# Minibinder substitutions against flagellar protein FlgN

The binder covers a long, mostly helical surface of FlgN, a flagellar protein from Bacillaceae, where nonpolar patches lie among polar and charged side chains. It is an 89-residue minibinder that meets this surface with two helices.

Target sequence: MSELLLIDILEKMVKLHKSLHAIAGNKTEVIKKGDIEPLQQIMKDEQAHIMSIQKLETARQNVVKQIAPELLQPSLTDCIQRLNQEEAAKVSGSAEHLKQIIMDLKETNTLNQQLLIQSLQFVNVSLNALKPTNRSINYGKPLKGDAIRTDTIGKQSMSLLNIKA

Starting binder sequence: SKSHRRNRRIIKAATDLIEDIEDDIEEVEEQYDAETDGGNKALGAEIASIGRLLLKRAKTYRAADKQIFFQGDDLNYAQENDLGLPVPD

This is the structural model for those sequences.
Amino acid sequence: MSELLLIDILEKMVKLHKSLHAIAGNKTEVIKKGDIEPLQQIMKDEQAHIMSIQKLETARQNVVKQIAPELLQPSLTDCIQRLNQEEAAKVSGSAEHLKQIIMDLKETNTLNQQLLIQSLQFVNVSLNALKPTNRSINYGKPLKGDAIRTDTIGKQSMSLLNIKA
Amino acid sequence: SKSHRRNRRIIKAATDLIEDIEDDIEEVEEQYDAETDGGNKALGAEIASIGRLLLKRAKTYRAADKQIFFQGDDLNYAQENDLGLPVPD
């Protein structure tokens, strides 16, 4: 019935978030190595997980409305009060497990974002090394113009990329 | 929020970097077309090739950062639905 469906949805959510957290950990190593194609593949896998989680969340919201139809926006806590002891224990257990996984996932994502900032800084350094050495190709162009554009990028980009998370 | 402002600045910085790389590639290719010396043409082609590798990297890192940020929003459903999950920045 609706109660069993809620339990099933939450257990599937736990499994998907566990998988997503493992993927985020693999992503850390791929970012460190600088491998672009594996990173692109991981991002595709992450998006597929997010789409499945969104579908499960929509289904969860519909089931919560079925369990507590008199409430305008019933919470999971509202539903737990309407469950028997065994059902309530399963739902509460899955919710607590899900909370922990999501916290761990957000922590890993914060690290990955910091690594991505560092990776962008490395691209900027690589570009700057290319620009000064290879600007000999632009003999006819004013160096002031190029220097101004380089200085502007350095000011904006380096300042923002030096923001610590 | 601080997190939203920080992420917008990161995305802006990445976008500016991408546009700068695109401009440099175009500039090198325009100058390459004007060169009559084979050595200078080969150097221009090499520089443009390196620029395209940097462009692919920057675009991928920007997309990865955007995905992390949107994933954070997608994971906030629990706070709004009383799962007691942490509030995002």
């Amino acid at each position: 019935m609706s109660e069993l469906l809620l339990i099933d949805i939450l257990e599937k959510m736990v499994k998907l978030h566990k998988s997503l957290h493992a993927i985020a950990g693999n992503k850390t190593e791929v970012i460190k190595k600088g491998d672009i194609e594996p990173l692109q593949q991981i991002m595709k896998d992450e998006q597929a997980h997010i789409m499945s989680i969104q579908k499960l969340e929509t289904a969860r919201q519909n089931v919560v409305k079925q369990i507590a139809p008199e409430l305008l926006q019933p919470s999971l806590t509202d539903c737990i009060q309407r469950l028997n002891q065994e059902e309530a224990a399963k739902v509460s257990g899955s919710a607590e497990h899900l909370k922990q996984i999501i916290m761990d996932l957000k922590e890993t994502n914060t690290l990955n974002q910091q690594l991505l900032i560092q990776s962008l800084q490395f691209v900027n350094v690589s570009l700057n090394a290319l620009k000064p050495t290879n600007r000999s190709i632009n003999y006819g162009k004013p160096l002031k113009g190029d220097a101004i554009r380089t200085d502007t990028i350095g000011k904006q980009s380096m300042s923002l990329l030096n923001i610590k998370a | 929020s601080k997190s939203h402002r920080r992420n917008r600045r990161i995305i802006k910085a990445a976008t500016d970097l991408i546009e700068d790389i695109e401009d440099d590639i175009e500039e090198v290719e325009e100058q390459y077309d004007a060169e009559t010396d084979g050595g200078n043409k080969a150097l221009g082609a090499e520089i443009a090739s390196i620029g395209r590798l940097l462009l692919k990297r920057a675009k991928t890192y920007r997309a990865a950062d955007k995905q992390i940020f949107f994933q954070g929003d997608d994971l906030n459903y629990a706070q709004e639905n009383d799962l007691g999950l942490p509030v995002p920045d």

Binder helix 1 runs along target I117, L120 and L127. Helix 2 crosses target L130, I36, L116 and M43, and reaches as far as L98 and I102. All structures here are computed models, and the binding outcomes are predictions drawn from them, not measurements. Each mutant is built on and compared with the current lead, initially the starting design.

## D24N/Y61F

D24N/Y61F makes predicted binding weaker. On helix 1, N24 trades salt bridges with target K131 and R149 for hydrogen bonds to N124 and K131. On helix 2, F61 keeps target L39 and L116 but leaves I36, S119, L120 and V123 for K27, I31 and N112, and the binder shifts. Removing the hydroxyl may change how the ring seats, though this pair cannot separate the two effects. Neither substitution is kept.

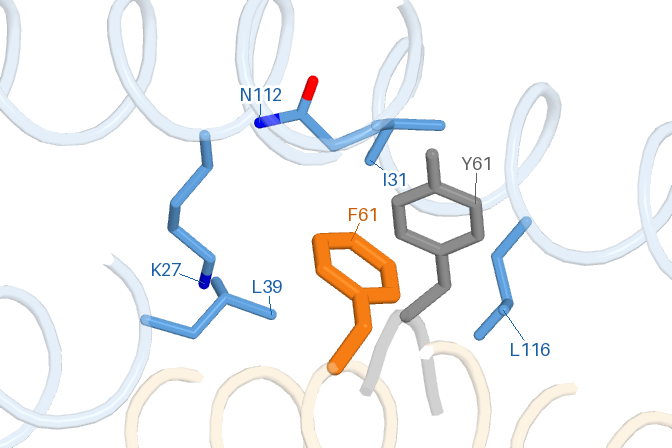
Y61F near target K27, L39 and L116, with the old binder laid onto the new pose, the old side chain gray, the new one orange and target residues blue. Here and below, any dashes link polar atoms that lie close in one sampled model; the text counts only contacts that most of the models share.

## E27W/D65L

For binding to the target, E27W/D65L is predicted to be beneficial. On helix 1, W27 gives up a salt bridge to target R149 and finds no lasting partner. On helix 2, L65 replaces a hydrogen bond to target Q113 with packing against Q113, L116 and I117, a largely nonpolar patch that plausibly suits leucine better than aspartate. Binder F69 also reaches target Q113, while binder I68 loses target N109. This mutant becomes the current lead.

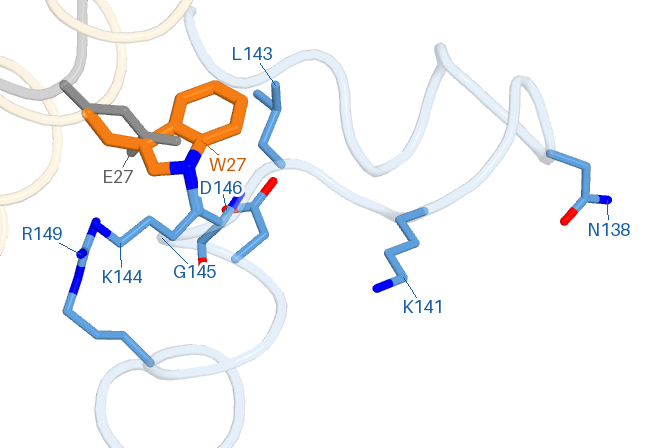
E27W with target K141, K144 and R149.

## D24T/L75P

With D24T/L75P, predicted affinity is maintained. Binder T24 rests against target L127 instead of pairing with K131, so that salt bridge appears dispensable. Position 75 on helix 2 has no consistent contact before or after. Proline can distort a helix, and the binder does shift, but the current lead stays.

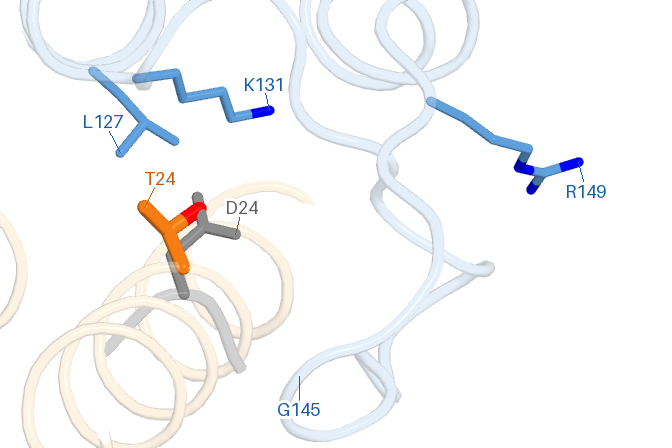
D24T beside target L127, K131 and R149.

## D16E/D20E

The modeled complex suggests that D16E/D20E does not change binding relative to the current lead. Both helix 1 side chains lengthen and keep their charge. Position 16 still has no regular partner, while E20 retains the salt bridge to target K131 and also reaches L127. The pair is not carried forward.

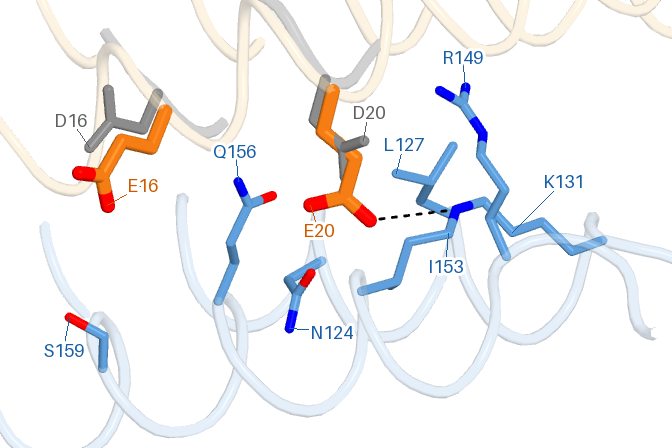
D16E and D20E near target L127, K131 and Q156.

## G51F/K56Y

The binder with G51F/K56Y should bind as avidly as the current lead. On helix 2, F51 covers target L127 and L130, where glycine only grazes L130. Binder Y56 stays on target I36 and exchanges a salt bridge with E37 for a hydrogen bond to Q40. The added aromatic surface brings no net gain and is not kept.

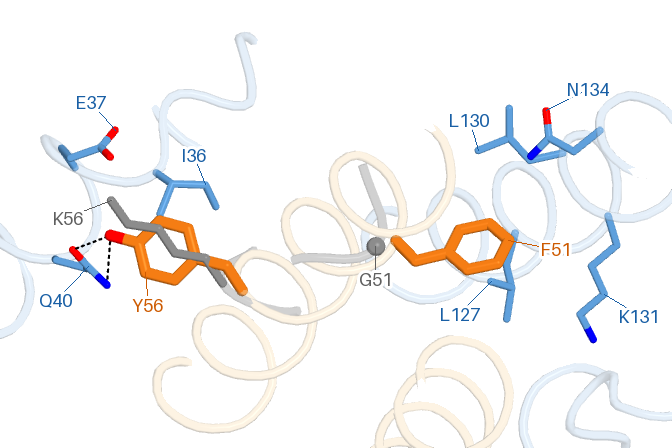
G51F and K56Y with target I36, E37, Q40, L127 and L130.

## E80Q/L83V

The complex bearing E80Q/L83V is likely no tighter or looser than with the current lead. Near the end of helix 2, position 80 has no persistent target contact in either form, and the smaller V83 meets target A95 as leucine does. The current lead stands.

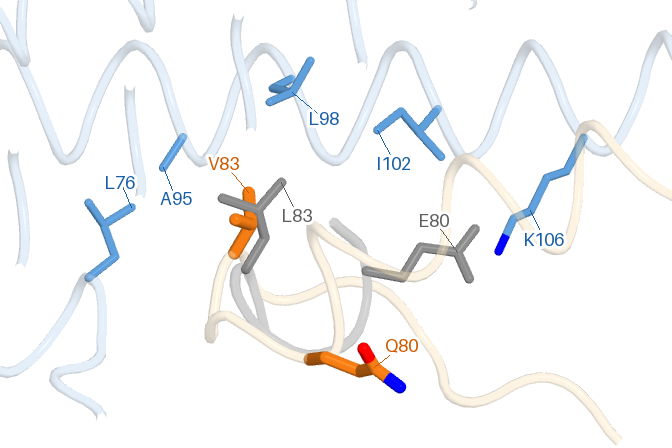
E80Q and L83V near target A95, L98 and K106.

## D23E/W27E

D23E/W27E makes predicted binding no different. Neither helix 1 position holds a target contact before or after. Since restoring glutamate at 27 has no apparent cost, D65L is the likelier source of the earlier gain. The current lead retains D23 and W27.

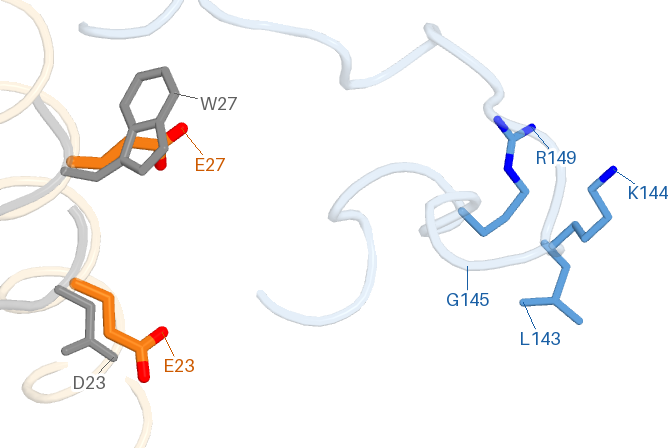
D23E and W27E with target L143, K144 and R149.

## D20E/Q71E

D20E/Q71E is expected to be neutral for binding. Binder E20 again adds target L127 to its pairing with K131. On helix 2, E71 preserves packing against target I50 and a hydrogen bond to N109, but puts a negative charge near target E46. Any repulsion seems small or offset, and neither substitution is adopted.

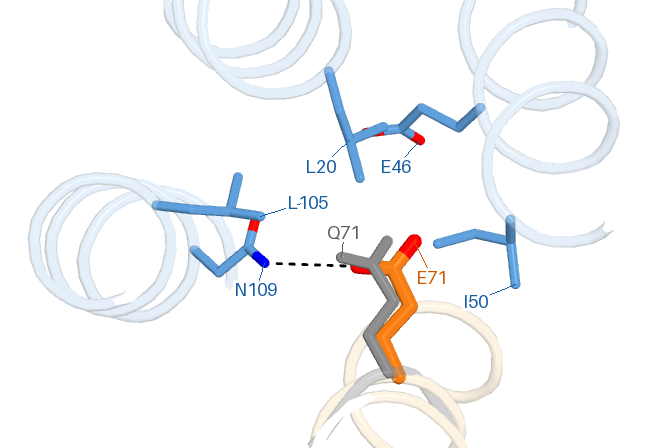
Q71E among target E46, I50 and N109.

## D23E/L65Y

Computed affinity holds level with D23E/L65Y. Binder E23 forms a salt bridge to target K144, and binder Y65 covers target Q113, L116 and I117 as leucine does. This patch appears to accept an aromatic ring as well as an aliphatic side chain. The current lead keeps D23 and L65.

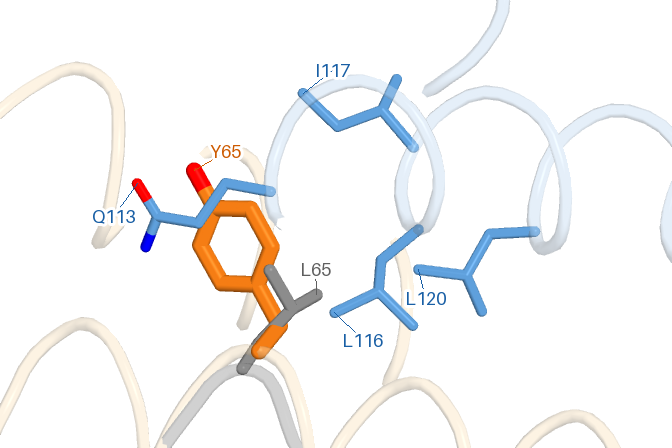
L65Y against target Q113, L116 and I117.

## D23L/E30D

In the model, D23L/E30D leaves binding unchanged. On helix 1, L23 only brushes target R149, and position 30 has no lasting partner with either acid. Both seem peripheral to the interface, and the pair is set aside.

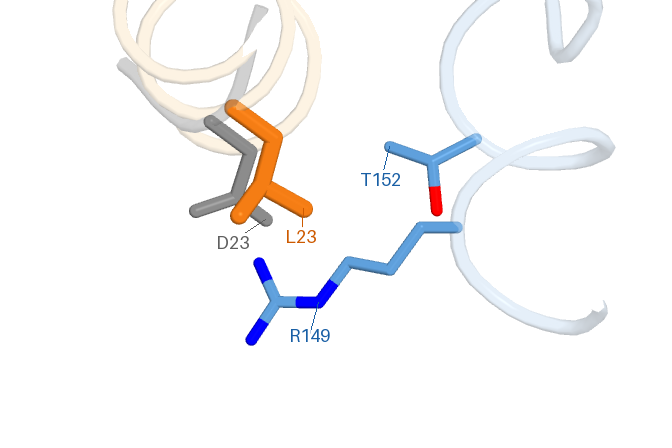
D23L near target R149 and T152.

## W27A/A63K

The W27A/A63K mutant should hold the target about as well as the current lead. Removing the binder's ring at 27 sacrifices no stable contact, further suggesting that tryptophan is unnecessary. On helix 2, K63 lies more fully against target M43 than alanine does, and binder Q67 gains a hydrogen bond to target E46. The current lead is unchanged.

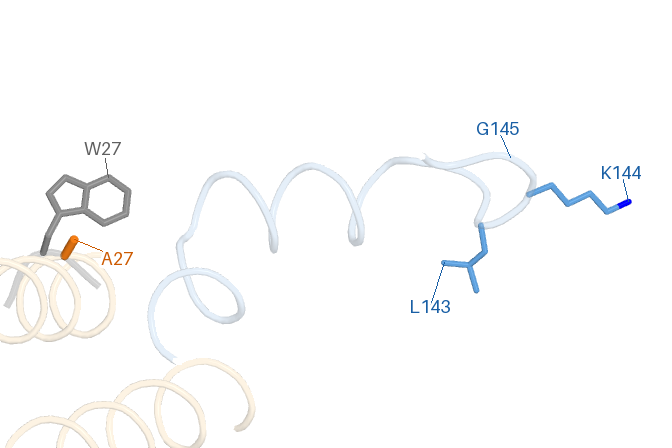
W27A beside target L143, K144 and G145.

## D24Q/R57L

With D24Q/R57L, the complex is likely as tight as with the current lead. Binder Q24 replaces its salt bridge with packing against target L127 and K131. On helix 2, L57 keeps target I36 but cannot hydrogen-bond to the backbone of G34. Binder T60 also loses its hydrogen bond to target Q40. These polar links seem replaceable, though the mutant is not kept.

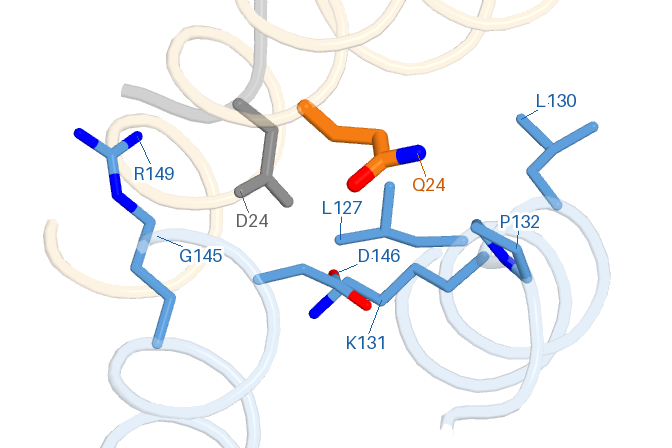
D24Q with target L127, K131 and R149.

## G44L/D82I

G44L/D82I makes predicted binding stronger. Late in helix 2, D82 pairs with target R60 but also sits near the like charge of target E57. I82 instead packs against target M13, E57 and R60. Nearby, binder Y77 gains hydrogen bonds to target E57 and Q61, and binder L75 reaches target I102.

Relief of repulsion and better packing may explain the gain. Binder L44 makes no regular contact but could stabilize helix 2 relative to glycine, so neither substitution can take sole credit. This mutant becomes the current lead.

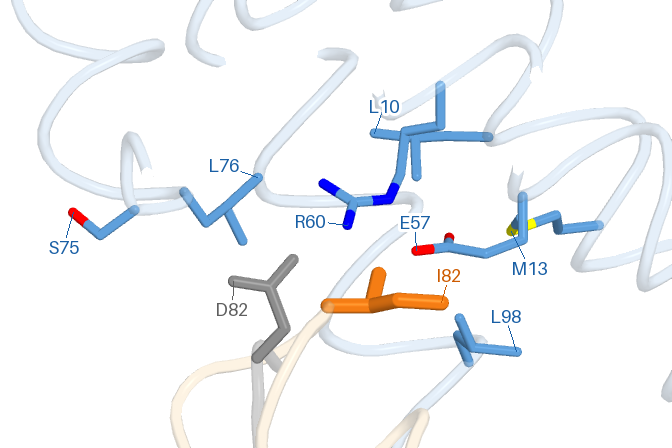
D82I among target M13, E57 and R60.

## R6E/D20R

For binding, R6E/D20R is predicted to be neutral. Both substitutions reverse a charge on helix 1. Position 6 only skims the target in either form. Binder D20 rests on target I153 in the current lead, whereas R20 hydrogen-bonds to target N124 and N128 while approaching the positive K131. These effects may cancel, and the pair is not adopted.

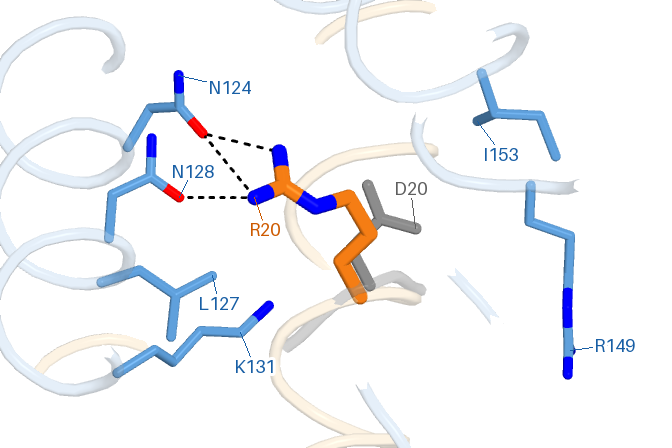
D20R near target N124, N128, K131 and I153.

## D20E/A63K

Expected affinity is maintained with D20E/A63K. Binder E20 keeps target I153 and adds L127 and a salt bridge to K131, while binder K63 again lies on target M43. The contacts do not explain why these additions bring no benefit. The current lead stays.

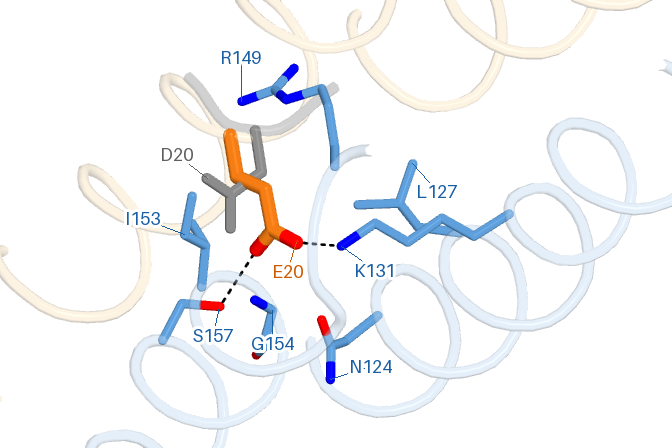
D20E with target L127, K131 and I153.

## E27W/G44L/D65L/D82I

The best design of the series carries E27W/G44L/D65L/D82I. It is predicted to bind far better than the start, and its interface is modeled with confidence.

Final binder sequence: SKSHRRNRRIIKAATDLIEDIEDDIEWVEEQYDAETDGGNKALLAEIASIGRLLLKRAKTYRAALKQIFFQGDDLNYAQENILGLPVPD

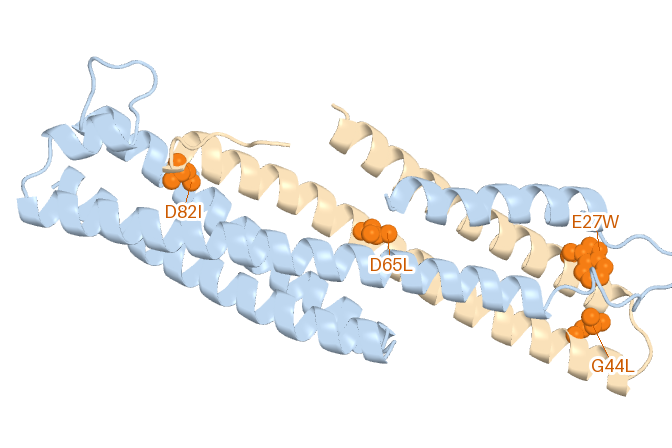
The whole final complex, with the target pale blue, the binder pale orange and side chains that differ from the start as orange spheres.

## What FlgN wants from a binder

The predictions favor nonpolar packing along both helices. Binder I10, A14, L17, I21, I50 and L54 cover the target from I117 to L130, while binder Y61 spans target I36, L39, L116 and L120. Binder Q71, N76 and Y77 add hydrogen bonds to target N109, K106 and E57, respectively.

At binder position 65, the models favor a large packing side chain, leucine or tyrosine, over aspartate. They also favor isoleucine at 82 together with leucine at 44. Binder positions 20, 23, 24 and 27 tolerate varied chemistry, and extra salt bridges there bring no evident reward.

The predictions argue against aspartate at binder 65 or 82, and for caution in replacing Y61. Other neutral residues at 24 are tolerated in a later lead, which makes Y61F the likelier, though unproven, cause of the predicted loss with D24N/Y61F.